Editing a helical minibinder against MraZ

The target is the transcriptional regulator MraZ from Bacillota. All structures and changes in binding here come from computation, and none from measurement.

Target: MFIGEYSHVLDAKGRMFMPAKFRDELGEKFIVTIGLDRCLFVFPTETFQIYKEKLDAISLANRDARNFTRFFFAGAGECELDKQGRIMLPQKLRTYARLEKDVTVVGVSGRIELWNTEDWEKEHSIENFSPDEFSEKMELLGF

Starting binder: MSKFEEIAEKYFREANRLSRQADAAIRKKPGLSDEEAQAIGNEFFIALYIEAMKKAIEALKKQ

Computed backbone of the complex, before any changes:
């Protein structure tokens, strides 16, 4: 399980350390893709397969949903950590998420999110706005 | 980016936000193992993504 918030820095080659606490659960190979709110998602390969299968199943009967699912996963790439525990982020993904120097790494149970630190601070402030929406949504989904 | 993709992105960003709030709330519950908390969080995230997709499809039909 990925827990916590960490600050790391990209180097000039687009590499950054993954938090040591996350490395074992990520495994040897893992998936990096777009997060749709200008962050990156990092998944263990097994977790990514589960999400992909569920989204594909919903999308079978709808062309627009299939096209969106393909768009969402088209940016996905398999990655590995180097011997020092660093991930190399492709430039296309760094541009999408505005990752230049300061990166906030956030554990969200089954995934990791990589944020431009300034964007995370804005997103964090906005998220504190919706506690009533959260409670209502949990009830609607049967939790 | 297509019209559907613009609509869907809005709902998926909201699903991402709610997923992070759910994760924080699940982690505060006493008596859950790490494995239990992760399983609940993953299932909730998947449910939020499914709902976001359904909402995007419905919103496109109203245009």
């Amino acid at each position: 399980m990925f827990i916590g918030e960490y600050s790391h820095v990209l180097d000039a080659k687009g590499r950054m350390f993954m938090p040591a606490k996350f490395r074992d659960e990520l495994g040897e190979k893992f998936i990096v893709t777009i997060g749709l709110d200008r962050c990156l998602f990092v998944f263990p390969t097994e977790t990514f397969q589960i999400y992909k299968e569920k989204l594909d199943a919903i999308s079978l009967a709808n062309r627009d949903a299939r096209n969106f699912t393909r768009f969402f996963f088209a940016g996905a790439g398999e990655c590995e950590l180097d011997k020092q525990g660093r991930i190399m982020l492709p430039q296309k993904l760094r541009t999408y998420a505005r990752l230049e120097k300061d990166v906030t790494v956030v554990g969200v149970s089954g995934r990791i999110e990589l944020w431009n630190t300034e964007d995370w601070e804005k997103e964090h402030s906005i998220e504190n706005f919706s506690p009533d929406e959260f409670s209502e949504k949990m009830e609607l989904l049967g939790f | 980016m297509s019209k559907f993709e613009e609509i869907a992105e809005k709902y998926f960003r909201e699903a991402n936000r709610l997923s992070r709030q759910a994760d924080a709330a699940i982690r505060k519950k006493p008596g859950l193992s790490d494995e239990e908390a992760q399983a609940i969080g993953n299932e909730f995230f998947i449910a939020l993504y499914i709902e976001a997709m359904k909402k995007a499809i419905e919103a496109l039909k109203k245009q």

The starting design lays two helices against MraZ. Helix 1 runs from target Phe68 past Asp37 and Glu113 to Ser109. Helix 2 returns along target Tyr51, Leu55 and Ile58, and also meets the target's C-terminal Leu141 and Phe143. Each variant is compared with the template, the best design so far.

Variant 1 is E5D/R20F/F44M/F45L. In helix 1, Glu5 touches target Phe68 and Phe71, and Arg20 forms salt bridges with target Asp37, Glu113 and Glu123. In helix 2, Phe44 meets target Met138, Leu141 and Phe143, and Phe45 meets target Phe41, Tyr51 and Arg111. The variant is predicted to bind worse and cannot be placed reliably. Leaving the acidic cluster without a positive partner is one plausible cause.

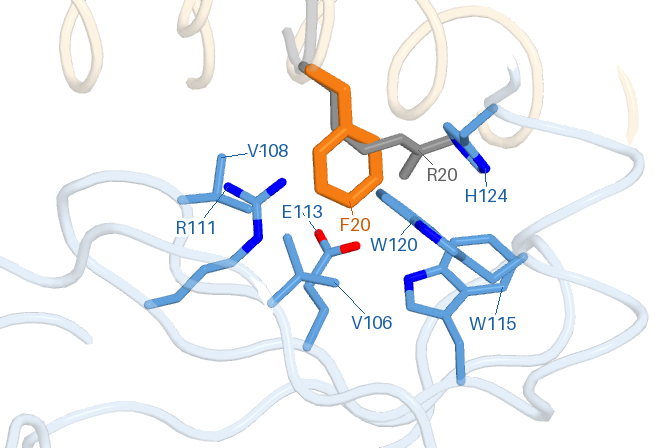
R20F near target Val108, Glu113 and Trp120, with the old side chain gray, the new one orange and target residues blue. Each close-up shows one of several predicted models, with close polar atoms joined by dashes; the discussion ignores those that don't recur across predictions.

Variant 2 is S19Q/N42Y. Ser19 in helix 1 hydrogen-bonds to target Arg111, and Asn42 in helix 2 grazes target Tyr51 and Gly110. The pair is predicted to impair binding, and the binder's position becomes uncertain. Both replacements are larger, so either may crowd the interface.

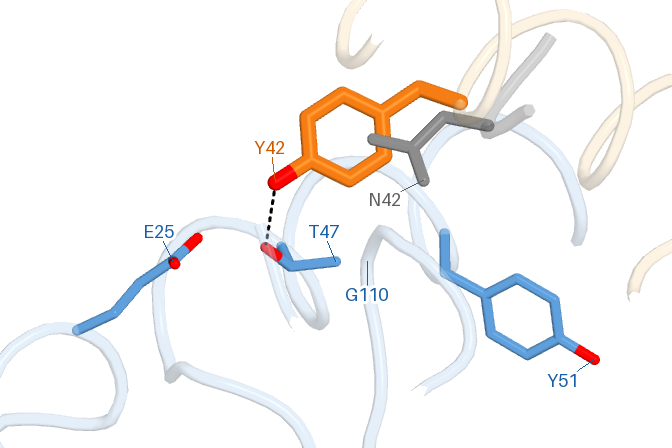
N42Y near target Thr47, Tyr51 and Gly110.

Variant 3 is R20M/A25T/F45L/L60I. Besides changing Arg20 and Phe45, it replaces Ala25, against target Phe134, and Leu60, against target Asp64. It underperforms badly in silico, with no trustworthy pose. Methionine offers much of arginine's reach without its charge, though the other edits could also contribute.

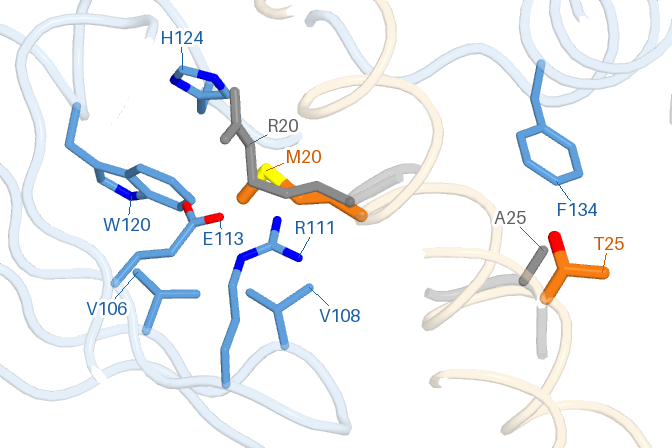
R20M and A25T with target Val108, Glu113, Trp120 and Phe134.

Variant 4 is Q21M/A47M. Gln21 in helix 1 rests on target Phe134, and Ala47 in helix 2 on target Leu141. Predicted binding is about unchanged. Met21 adds target Phe129, but Met47 finds no lasting partner and binder Leu48 loses target Leu141, so gains and losses may cancel.

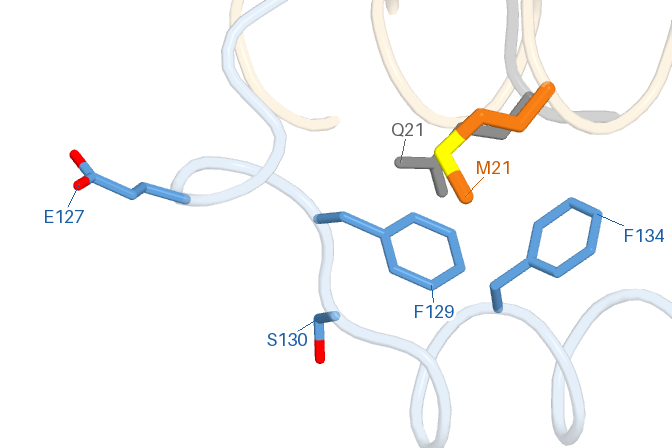
Q21M beside target Phe129 and Phe134.

Variant 5 is R20Y/F45D, replacing the arginine at the target's acidic cluster and the ring against target Phe41 and Tyr51. By the model, it is less likely to bind, and its placement is unresolved. Tyrosine cannot make salt bridges, and aspartate would put charge against aromatic rings. Either could explain the result.

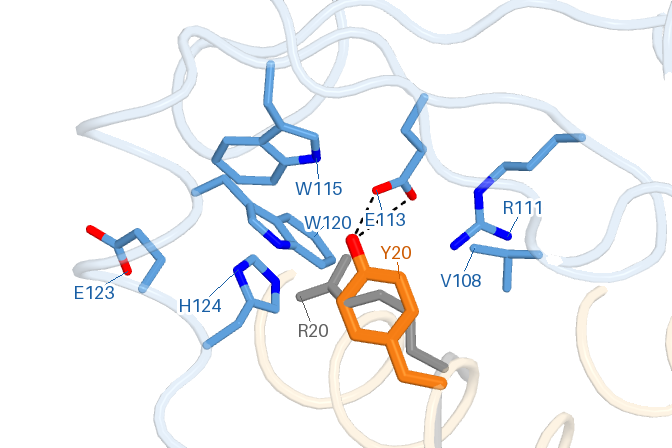
R20Y near target Glu113, Trp120 and Glu123.

Variant 6 is A25V/F44Y. Ala25 touches target Phe134, and Phe44 lies among target Met138, Leu141 and Phe143. It performs about like the template in silico. Both new residues keep the same partners, suggesting room for a little extra bulk.

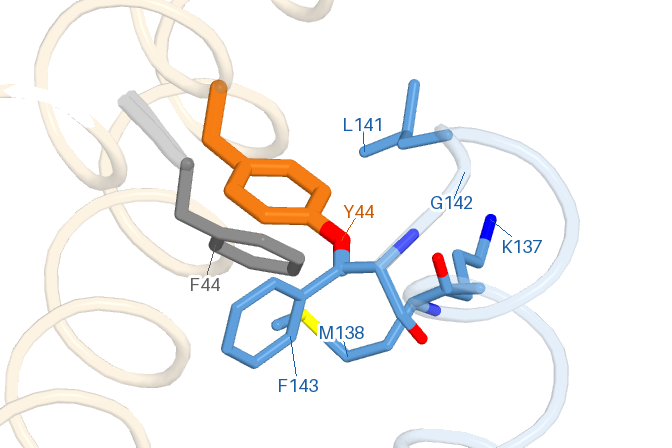
F44Y among target Met138, Leu141 and Phe143.

Variant 7 is R13H/R27K/Q38L/F45V. Arg13 touches target Asp37, Arg27 and Gln38 hydrogen-bond to the target's N-terminal backbone, and Phe45 contacts target Phe41, Tyr51 and Arg111. The model sees little difference in binding. His13 hydrogen-bonds to target Leu36 and Asp37, and Lys27 to the backbone of target Phe2 and Gly107, perhaps offsetting the contacts that Leu38 and Val45 give up. Since Phe45 can be replaced here, losing Arg20 becomes the likelier problem in variants 1, 3 and 5.

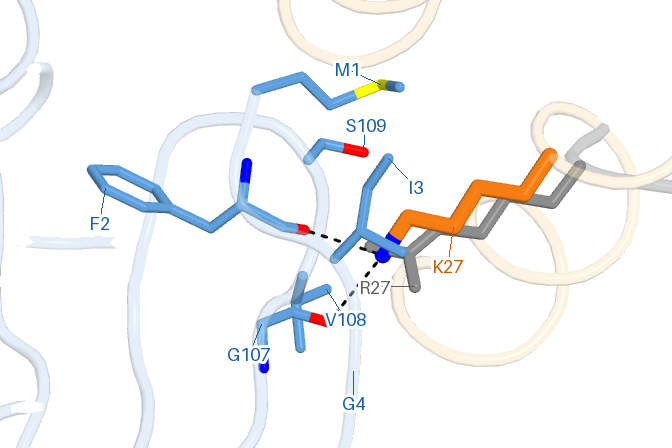
R27K beside target Met1, Phe2, Ile3 and Gly107.

Variant 8 is L60Y/K61R, at the end of helix 2. Leu60 touches target Asp64, while Lys61 has no regular partner. The variant is predicted to bind better and becomes the template. Tyr60 makes no lasting contact, but Arg61 forms a salt bridge with target Asp64, and binder Tyr49 gains a hydrogen bond to the backbone of target Gly35. Either new interaction may help.

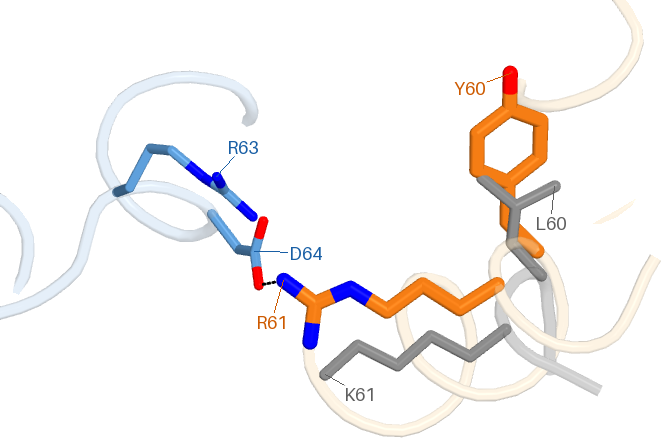
K61R and L60Y near target Arg63 and Asp64, with the old binder superposed on the new pose.

Variant 9 is F44P/Y49F, both in helix 2. Phe44 contacts the target's C-terminal hydrophobic residues. Tyr49 bonds to target Gly35 and lies against target Leu36, Phe41 and Phe72. These edits are predicted to weaken binding greatly, leaving no dependable pose. Proline probably disrupts the helix, although the tyrosine hydroxyl is lost too.

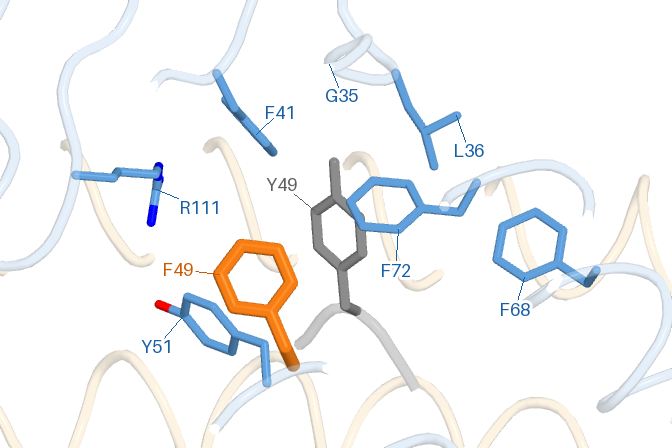
Y49F near target Gly35, Leu36, Phe41 and Phe72.

Variant 10 is A25E/Y49M. Ala25 now has no consistent target contact, and Tyr49 sits as just described. The variant outperforms the template in silico and replaces it. Glu25 reaches target Phe134, Met49 meets target Phe68, and binder Ile46 gains target Leu55. Flexible methionine may let helix 2 settle differently. The Gly35 bond from Tyr49 appears dispensable, pointing further to proline in variant 9.

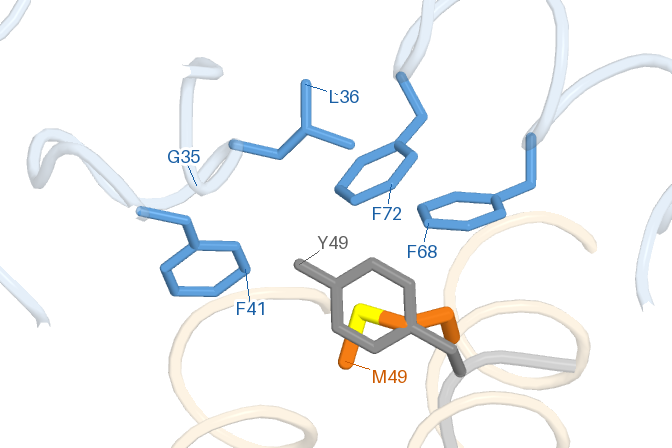
Y49M among target Leu36, Phe41, Phe68 and Phe72.

Variant 11 is F4V/R17I/A22S/I50N. In helix 1, Phe4 touches target Phe71, Arg17 brushes target Glu123, and Ala22 meets target Met138. Ile50 in helix 2 nestles against target Leu55, Ile58, Asp64 and Ala65. The variant is predicted to bind much worse. Val4 shifts to target Asn67 and Phe68, Ile17 loses touch, Ser22 meets target Phe134, and Asn50 retains only target Ile58. A polar amide in that largely hydrophobic patch is a likely cost, though it is not tested alone.

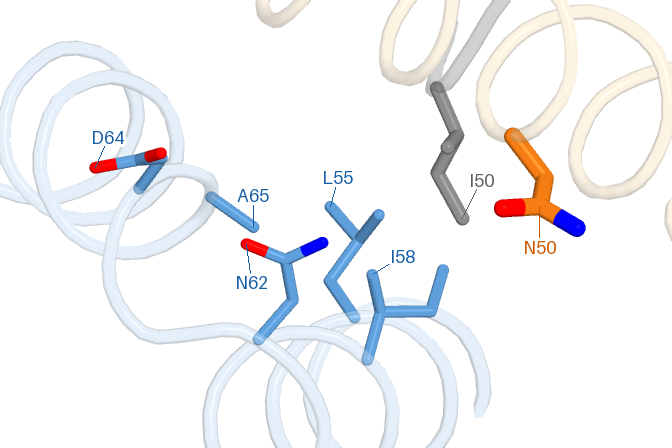
I50N near target Leu55, Ile58, Asp64 and Ala65.

Variant 12 is Q38V/F44L/A56S/I57V, all in helix 2. Gln38 touches target Gly110, Phe44 target Met138, Leu141 and Phe143, and Ile57 target Asn67, while Ala56 has no regular partner. The set is predicted to improve binding and is carried forward as the template. Val38 meets target Ser109, Leu44 keeps only target Phe143, and Ser56 and Val57 add little contact. These local changes do not explain the gain. It may lie in helix 1, where Arg13, Glu14 and Arg17 gain contacts with target Asp37, Phe129 and Ile126, respectively.

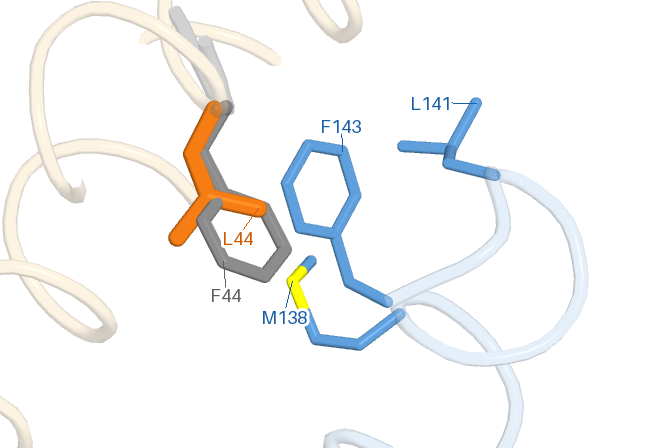
F44L beside target Met138, Leu141 and Phe143.

Variant 13 is L18Y/V38S. Leu18 in helix 1 sits among target Phe129, Phe134, Lys137 and Met138, and Val38 touches target Ser109. The model rates it less likely to bind. Tyr18 loses target Met138, Ser38 shifts to target Met1, and the salt bridge to target Lys137 passes from binder Glu14 to Glu51. Tyrosine may fit the hydrophobic cluster less well than leucine, but serine could share the blame.

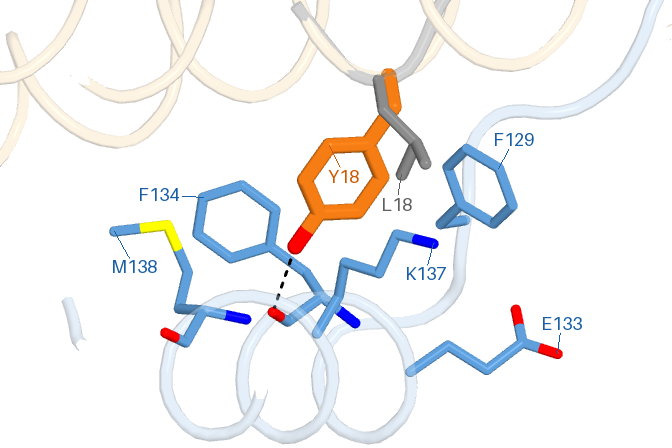
L18Y among target Phe129, Phe134, Lys137 and Met138.

Variant 14 is E14Y/D23K/E43I/F45Y. Glu14 and Glu43 form salt bridges with target Lys137 and Lys54, Asp23 hydrogen-bonds to target Ser109, and Phe45 contacts target Phe41, Tyr51 and Arg111. The edits are predicted to impair binding severely, and no credible pose emerges. Removing these acidic partners together is a likely cause, and the added hydroxyl at 45 may also crowd its site.

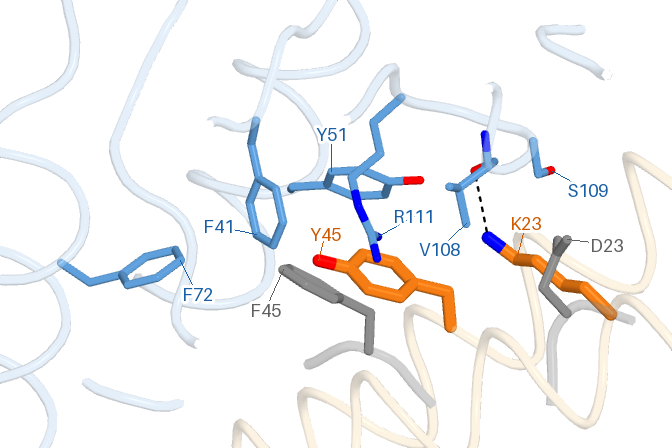
F45Y and D23K with target Phe41, Tyr51, Ser109 and Arg111.

Variant 15 is Q21E/K29I/M49H/Y60L. Gln21 hydrogen-bonds to the backbone of target Phe129, and Met49 touches target Phe68. Lys29, in the loop, and Tyr60 lack steady partners. Binding is predicted to stay about level, so the template stands. Glu21 loses the backbone bond and Ile29 stays clear, while His49 hydrogen-bonds to target Tyr51 and Leu60 regains target Asp64. These changes may balance.

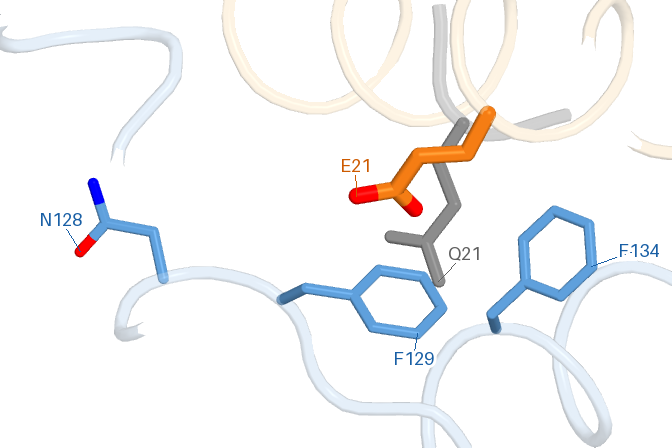
Q21E beside target Asn128, Phe129 and Phe134.

Variant 16 is A22L/D34W. Ala22 in helix 1 lies against target Phe134, and Asp34 in helix 2 against target Met1. It falls far below the template in silico. Trp34 keeps target Met1 and Leu22 adds target Met138, but binder Leu18, Val38 and Glu43 lose target Met138, Ser109 and Phe143, respectively. The added bulk may displace neighboring contacts.

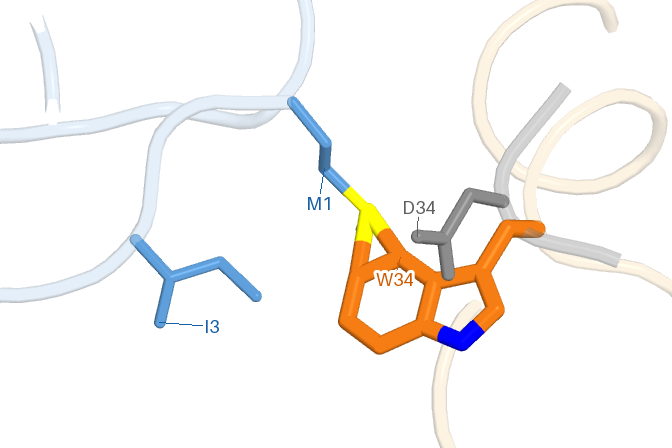
D34W near target Met1 and Ile3.

The best design is variant 12, which combines A25E/Q38V/F44L/Y49M/A56S/I57V/L60Y/K61R. It is predicted to bind far better than the start, with a confidently modelled interface.

Final binder: MSKFEEIAEKYFREANRLSRQADAEIRKKPGLSDEEAVAIGNELFIALMIEAMKKSVEAYRKQ

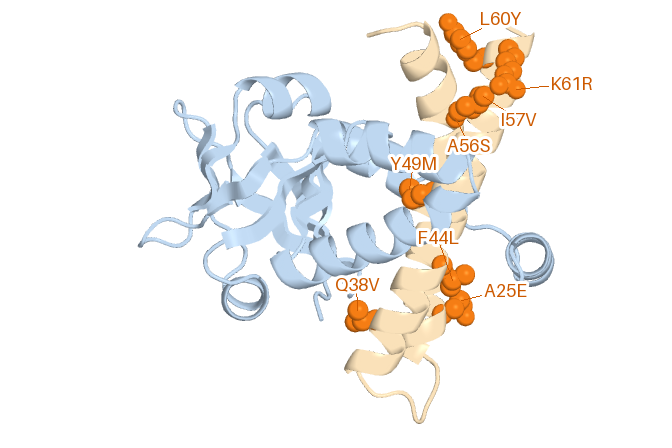
The final complex, with the target pale blue, the binder pale orange and side chains that differ from the start as orange spheres.

Against MraZ, the predictions favor a polar core along helix 1: Arg20 facing target Glu113 and Glu123, small Ser19 at target Arg111, and Asp23 at target Ser109. Acidic Glu14 and Glu43 complement target Lys137 and Lys54. Around these, they favor fitted hydrophobic residues: Leu18 and small Ala22 at target Phe134, Phe45 at target Phe41 and Tyr51, Met49 at target Phe68, and Ile50 at target Leu55 and Ile58. Positions 21, 25, 44, 49 and 60 accept some variety. Arg61 is a less certain asset, since in the final model it lacks its salt bridge and lies near the like-charged target Arg63.

The predictions argue against removing the charge at 20, stripping the acidic residues, putting proline in helix 2, making 50 polar, and adding bulk at 18, 19, 22, 34 or 42. Every variant combines edits, so each single-position preference remains an inference.